Student: The target is a bacterial DUF2249 domain-containing protein, possibly just one domain of it: MSSNPNASNNEPTPVDLRPLAPPQRHATVFAALDALETGGTFVLINDHAPLPLLRRIEETWPDAFRIEFLRDGPEVWQVAIERTA

The starting binder is a nanobody: QVQLVETGGGLVQPGGSLRLSCAASGFTFSDALMGWARQVPGKGLEWVSYIEEEGLIQYQSSVKGRFTISRDNAKSTVYLQMNSLKPEDTAVYYCARVDFSLTNGRLRTGDVYWGQGTQVTVSS

Modelled complex:
């Protein structure tokens, strides 16, 4: 599956949401988070701070994820979402 | 620099209607969670409704079905249509912008920016 020598075994490949329409961005992230094992991390790339998405995550899975902005704009946002429970 | 200016309040009979408007400036309106809260006489401030950046809406149970929140991003304006008004809806209504921030990896409510308020009085 991954034969790319530049890929890290311990780091998730970011999923770029920018090509997706807004409803598809939510669906993509929710499906990935629902499948994520405890200790796993999902990383997204977006063209704005995805606050509505992050609010939905906190509401849907209270206290289950830790969120970190790896890049905080102004043109590109990169957000790590780690399942802690 | 953030300004929120409410208009549309007034005196109305029970069963009547009013439409509140909140003109916003000093920030990127389309990126903000906006809402309405009210100060009912003898009670604290309570949330009435909010509308998210992308249009998801919530209402307090006592106003659901009677009040409608909406936003017009081109005009940087949020509205509250209030129908079937009751005496218990009497309050000063405030427009709000709600900020969010990360604290210890959790998304939390940050500052809330308020307008000056508009009085709504429902009385026979």
């Amino acid at each position: 599956m991954s034969s790319n020598p530049n890929a890290s075994n311990n780091e998730p490949t970011p999923v770029d949401l920018r090509p997706l329409a807004p409803p598809q961005r939510h669906a993509t992230v929710f499906a990935a988070l629902d499948a994520l094992e405890t200790g796993g991390t999902f990383v997204l790339i977006n063209d704005h701070a995805p606050l509505p998405l992050l609010r939905r995550i906190e509401e849907t899975w209270p206290d289950a994820f830790r969120i970190e902005f790896l890049r905080d704009g102004p043109e590109v946002w990169q957000v790590a979402i780690e399942r802690t429970a | 620099q953030v300004q929120l200016v409410e208009t549309g309040g007034g005196l109305v009979q029970p069963g009547g209607s009013l439409r509140l408007s909140c003109a916003a400036s000093g920030f990127t309106f389309s990126d903000a969670l906006m809402g309405w809260a009210r100060q009912v006489p003898g009670k604290g401030l309570e949330w009435v409704s909010y509308i998210e950046e992308e249009g998801l809406i919530q209402y307090q149970s006592s106003v659901k079905g009677r009040f409608t929140i909406s936003r017009d991003n081109a005009k940087s304006t949020v509205y509250l249509q209030m129908n079937s008004l009751k005496p218990e809806d009497t309050a000063v209504y405030y427009c709000a912008r709600v900020d969010f921030s990360l604290t210890n990896g959790r998304l939390r409510t940050g500052d809330v920016y308020w307008g000056q308020g508009t009085q709504v009085t429902v009385s026979s």

How does it sit on the target?

Tutor: The structures and the effect of every edit are computed predictions, not measurements. Numbering runs sequentially along each chain, without an antibody scheme.

Against a helical part of the target, the binder's L33 in CDR1 and F100 in CDR3 rest on target R55. In CDR2, E52 forms salt bridges with target R55 and R56, E53 forms another with R55, and both E53 and E54 touch target P52.

Further along CDR3, L102 lies on the target's strand residues I67 and F69, and G105 makes a backbone-to-backbone hydrogen bond with I67. Binder R106 reaches target D63 and F65, while L107 sits against target L54 and R55 and hydrogen-bonds through its backbone to target E58. Each round is compared with the best design so far, called the reference.

Student: Binder E53 touches target P52 and pairs with R55. Tell me what E53D does to predicted affinity.

Tutor: It lowers it sharply, and the binder can no longer be placed with confidence. Aspartate keeps the charge but is one carbon shorter, so reach probably matters here. The start remains the reference.

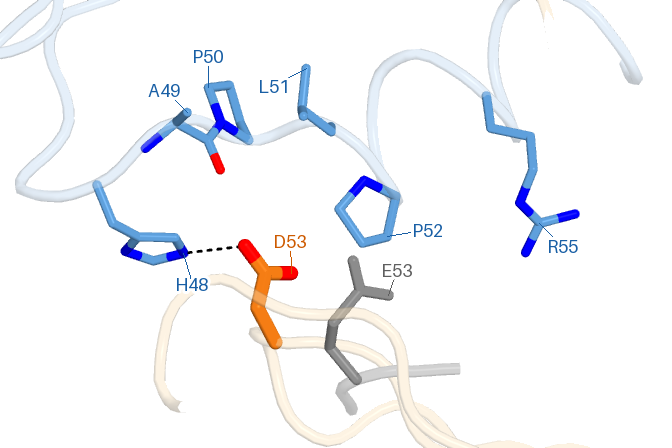
Binder E53D, with the old side chain gray, the new one orange, and target residues including P52 and R55 blue. Here and below, any dashes link polar atoms that lie close in one sampled model; only those that persist from model to model count as bonds in the text.

Student: Binder R106 forms a salt bridge with target D63 and a hydrogen bond to the backbone of F65. What does R106M do?

Tutor: Predicted affinity falls steeply, with no reliable pose, so the edit is dropped. Methionine is long but lacks a charge and side-chain hydrogen-bond donors, which may cost both interactions.

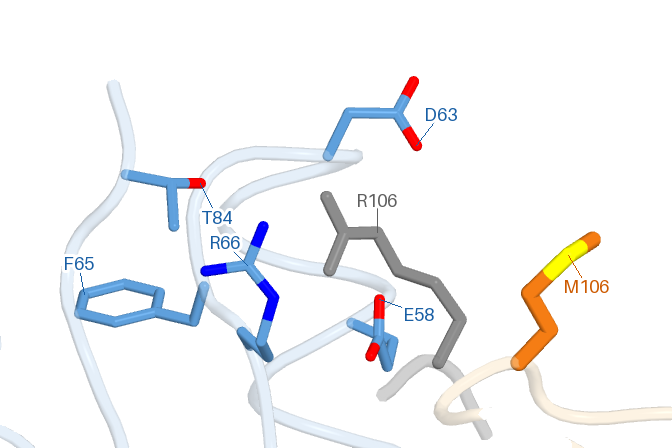
Binder R106M, laid onto the reference pose near target D63 and F65.

Student: Binder E52 pairs with target R55 and R56, while T109 has no lasting contact. Does a variant with E52D and T109G retain, exceed or fall short of the reference's predicted binding?

Tutor: It falls far short, and its placement is uncertain. A shorter acid might miss the arginines, or glycine might loosen CDR3, but this round cannot separate the two. Neither is kept.

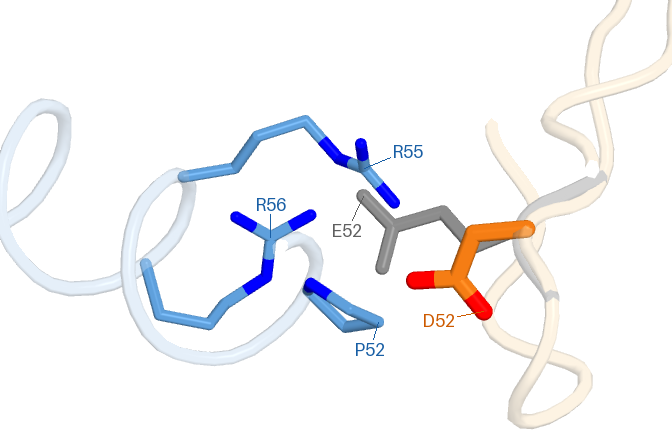
Binder E52D, laid onto the reference pose near target P52, R55 and R56.

Student: Binder F100 rests against target R55. How would F100G change engagement?

Tutor: It greatly weakens modelled engagement and leaves no dependable pose. Glycine removes the ring and frees the backbone, and either could unsettle the packing around that arginine. F100 stays.

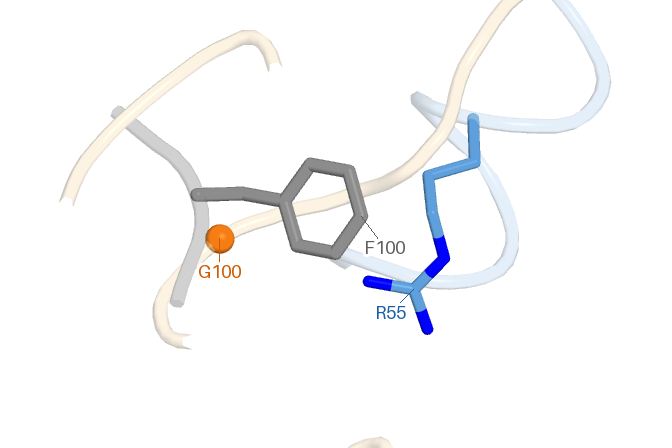
Binder F100G, laid onto the reference pose beside target R55.

Student: Suppose R106H replaces the binder arginine that meets target D63 and F65. Would this be a poorer binder?

Tutor: No, it is predicted to be a far better one, and it becomes the reference. H106 keeps the hydrogen bond to the target's F65 backbone and lies against D63 without the salt bridge. A compact polar ring may fit better than arginine while offering a donor that methionine lacks.

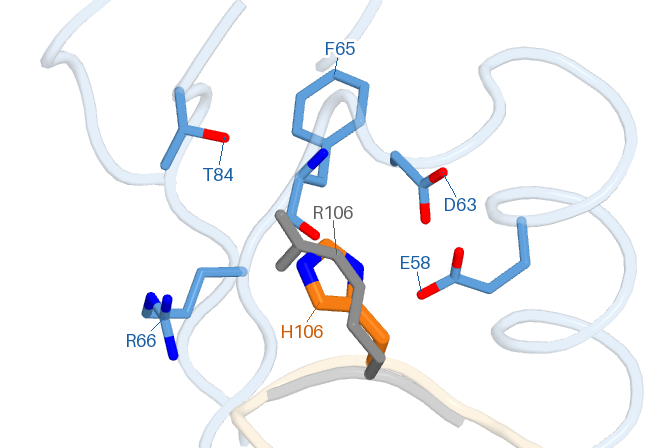
Binder R106H with target E58, D63, F65, R66 and T84.

Student: Binder T103 makes no consistent target contact. What's the likely effect of T103I?

Tutor: Likely no real change in predicted binding, so the reference stands. I103 finds no regular partner either, which may explain the tolerance. The backbone hydrogen bond from binder L107 to target E58 disappears at no evident cost.

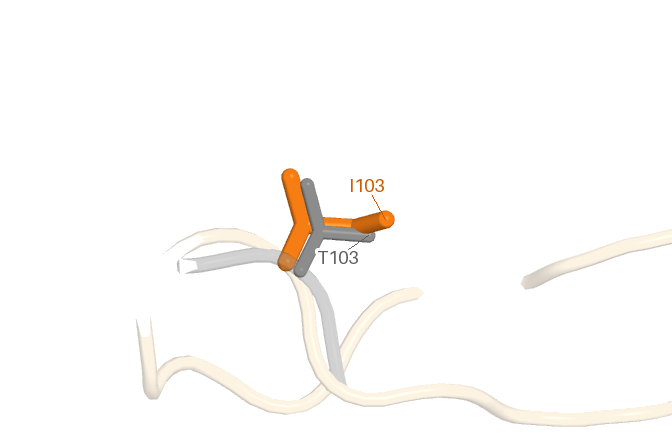
Binder T103I, with no target residue near enough to draw.

Student: Tell me what E52W does to predicted affinity, given that binder E52 pairs with target R55 and R56.

Tutor: It lowers it greatly, and no trustworthy pose emerges. Tryptophan cannot form those salt bridges, and its bulk may also crowd the site. E52 stays.

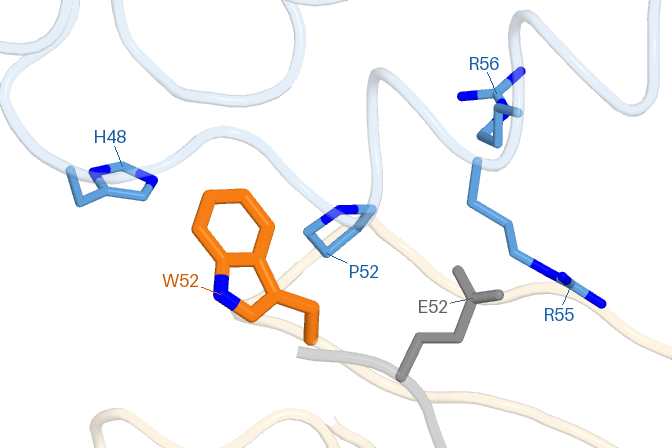
Binder E52W with target H48, P52, R55 and R56.

Student: In the reference, binder L107 lies against target L54, R55 and E58, with a backbone hydrogen bond to E58. What does L107N do?

Tutor: Expected affinity drops a long way, so leucine is retained. The pose is too uncertain to read, but a polar amide probably suits target L54 and the neighboring carbon chains poorly.

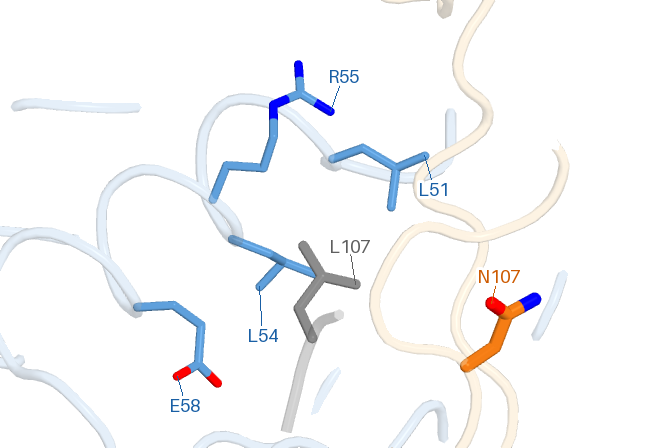
Binder L107N, laid onto the reference pose near target L51, L54, R55 and E58.

Student: Binder L102 sits on target I67 and F69. Does L102F match, exceed or fall short of the reference?

Tutor: It falls far short in predicted binding, with no convincing placement, and is set aside. Both side chains are hydrophobic, so the larger, rigid ring may simply be the wrong shape for this patch.

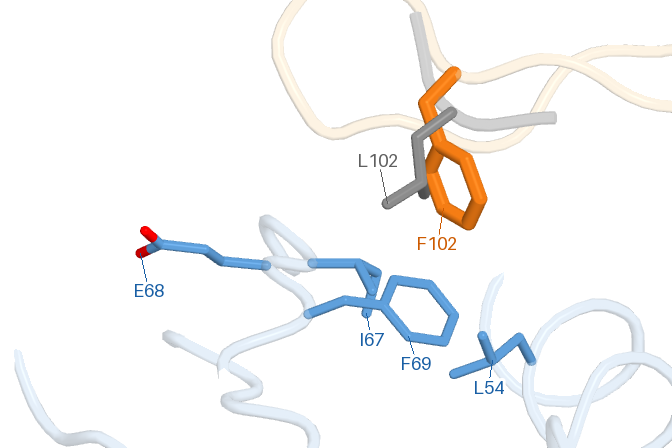
Binder L102F with target L54, I67, E68 and F69.

Student: Neither Q58 nor T103 of the binder holds a target contact. How would Q58K and T103I together change engagement?

Tutor: They strengthen predicted engagement, and both enter the reference. Neither new residue touches the target consistently, and binder L107 loses its hydrogen bond to target E58, so the contacts don't explain the gain. Since T103I alone is neutral on the same reference, Q58K seems responsible, by itself or in combination.

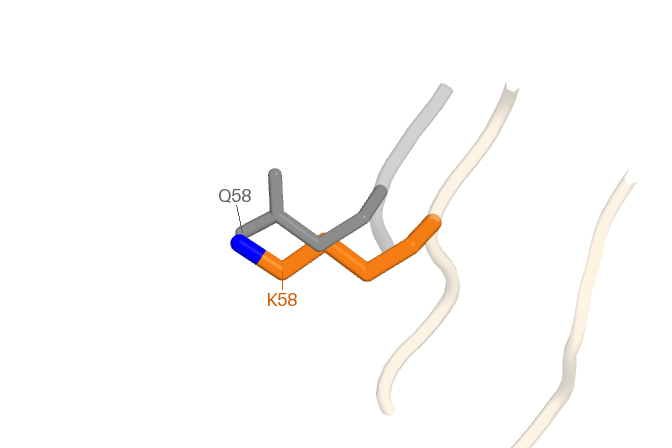
Binder Q58K, with no target residue near enough to draw.

Student: Binder L33 now only grazes target R55. With L33F, would this become a poorer binder?

Tutor: No, a better one by prediction, and the edit is carried forward. F33 rests properly against target R55, probably because its broad ring covers more of the arginine than leucine does.

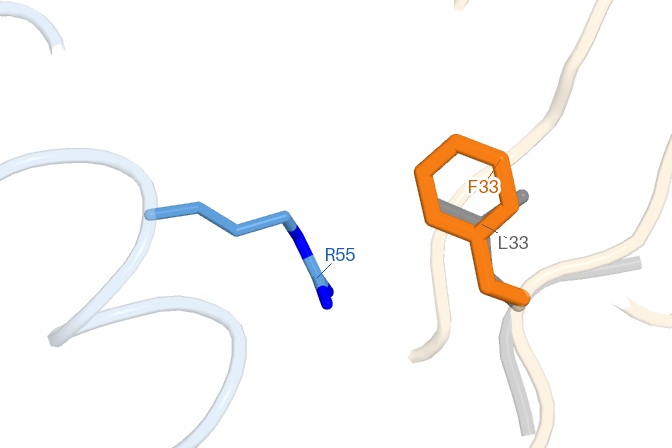
Binder L33F beside target R55.

Student: Binder E52 still pairs with target R55 and R56, but now also lies near the negative charge of target E59. What's the likely effect of E52D alone?

Tutor: Computed binding is about the same, and the reference keeps E52. D52 holds target R55, loses R56 and avoids E59, changes that may offset each other. Binder E54 also gains a hydrogen bond to target H26. This doesn't prove T109G causes the loss in the paired round, because the reference has since changed.

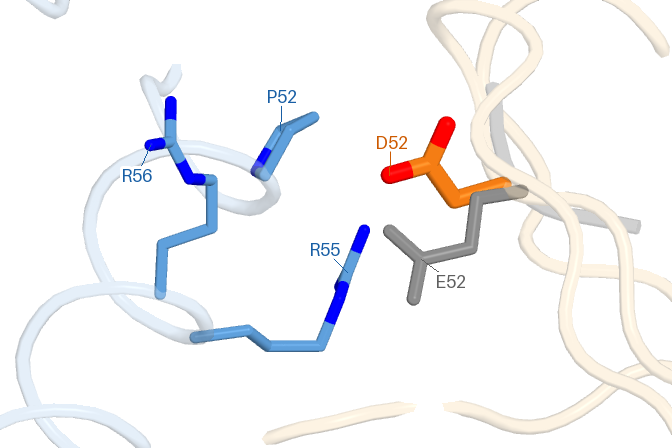
Binder E52D with target P52, R55 and R56.

Student: Binder E53 still touches target P52 and pairs with R55. Tell me what E53V does.

Tutor: It lowers predicted affinity severely, leaving the pose unresolved, so E53 stays. Valine is short and uncharged. Taken with E53D, this suggests the position needs glutamate's reach, probably to deliver its charge.

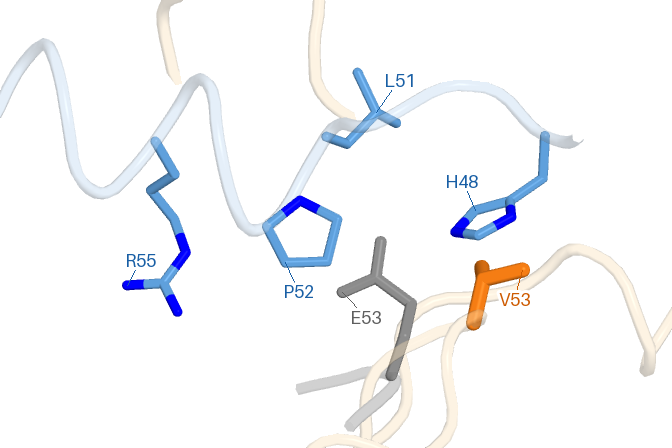
Binder E53V with target H48, L51, P52 and R55.

Student: What does E52M do, replacing the binder acid that bridges target R55 and R56 near E59?

Tutor: Modelled affinity drops heavily, and the edit is not kept. M52 touches target R55 but forms neither salt bridge, and binder E53 loses its own bridge to R55. With aspartate tolerated on this reference and tryptophan faring badly earlier, negative charge looks like the main requirement.

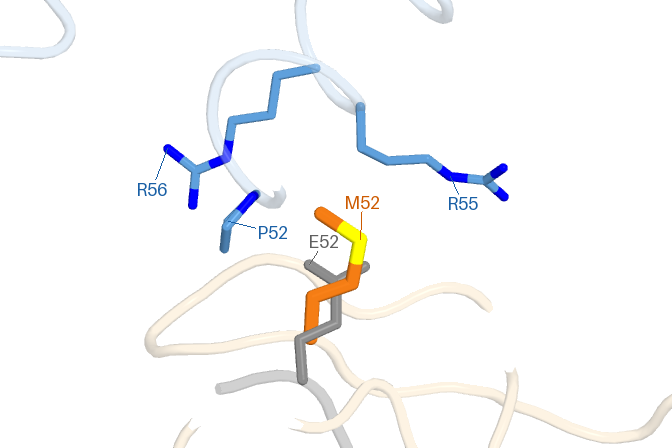
Binder E52M with target P52, R55 and R56.

Student: Binder F100 still leans on target R55. Does F100Q retain, exceed or fall short of the reference's predicted binding?

Tutor: It falls short, so F100 remains. Q100 both touches and hydrogen-bonds to target R55. Binder E52 gains packing against R55 and escapes target E59, and binder E54 hydrogen-bonds to target H48. These apparent gains don't explain the loss, though with F100G the result suggests that a large nonpolar face matters more.

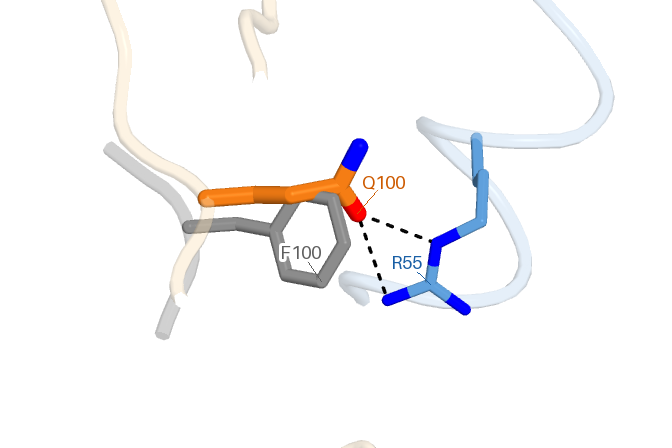
Binder F100Q beside target R55.

Student: Binder H106 lies against target D63 and bonds to the F65 backbone. How would H106R change engagement?

Tutor: It weakens predicted engagement, and histidine stays. R106 concentrates on target D63, with packing, a salt bridge and a hydrogen bond to its backbone, but loses F65. The starting arginine has that F65 bond and still trails histidine, so the ring's fit may be the real advantage.

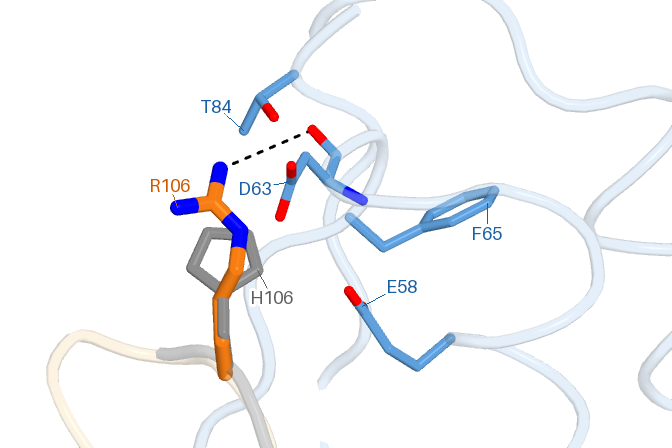
Binder H106R with target E58, D63, F65 and T84.

Student: Suppose L102I replaces the binder leucine on target I67 and F69. Would this be a poorer binder?

Tutor: No, it is predicted to be about as good, and the reference is unchanged. I102 covers the same residues, while binder E52 gains packing against target R55. Unlike phenylalanine, isoleucine matches leucine's size, which probably preserves the fit.

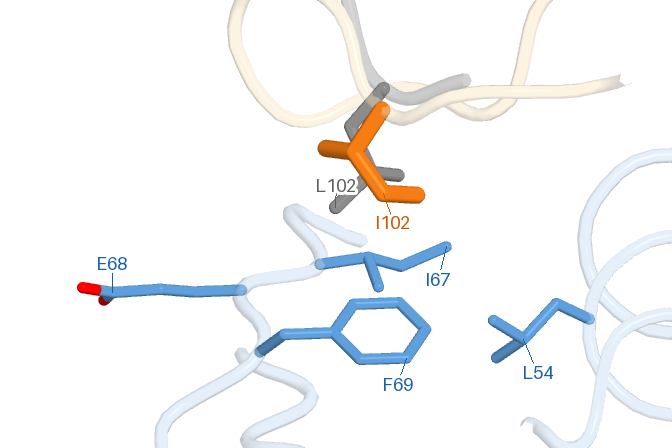
Binder L102I with target L54, I67, E68 and F69.

Student: Binder F33 rests on target R55. What's the likely effect of F33Y?

Tutor: Likely a loss in predicted binding, so F33 is kept. Y33 still lies against R55, and binder E52 is no longer near target E59, so the contacts offer no clear cause. The added hydroxyl may be awkward to accommodate.

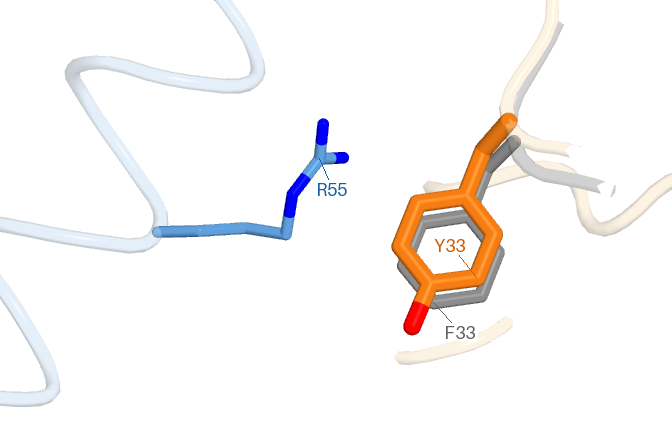
Binder F33Y beside target R55.

Student: Which design comes out best overall?

Tutor: The one carrying L33F, Q58K, T103I and R106H, which has a confidently modelled interface and far better predicted binding than the start: QVQLVETGGGLVQPGGSLRLSCAASGFTFSDAFMGWARQVPGKGLEWVSYIEEEGLIKYQSSVKGRFTISRDNAKSTVYLQMNSLKPEDTAVYYCARVDFSLINGHLRTGDVYWGQGTQVTVSS

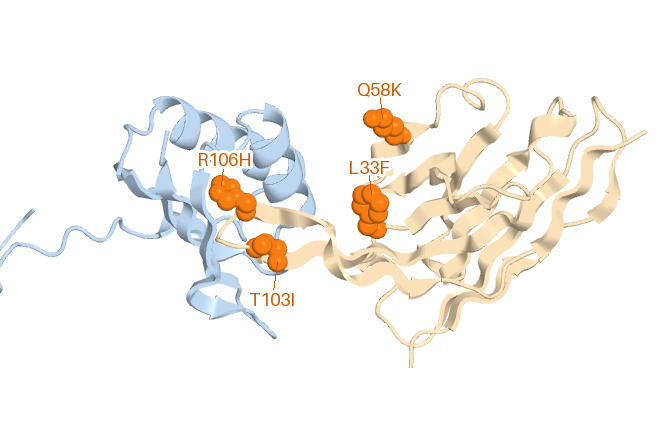
The whole final complex, with the target pale blue, the binder pale orange and the side chains that differ from the start as orange spheres.

Student: What does this target want from a binder?

Tutor: The predictions favor surrounding target R55 with acids and nonpolar surfaces. On the binder, that means glutamate at 53, an acid at 52, phenylalanines at 33 and 100, and leucine at 107. Aspartate at 52 is tolerated in the best design.

Along the target's strand, they favor leucine or isoleucine at binder 102 and histidine at 106. The best design also keeps G105's backbone bond to target I67 and has salt bridges from binder R108 to target E58 and D63, though no edit tests either position. Binder K58 appears helpful without a lasting contact.

The predictions argue against removing the charge at binder 52, shortening 53, losing the ring at 100, or placing phenylalanine at 102, tyrosine at 33, asparagine at 107, or methionine or arginine at 106.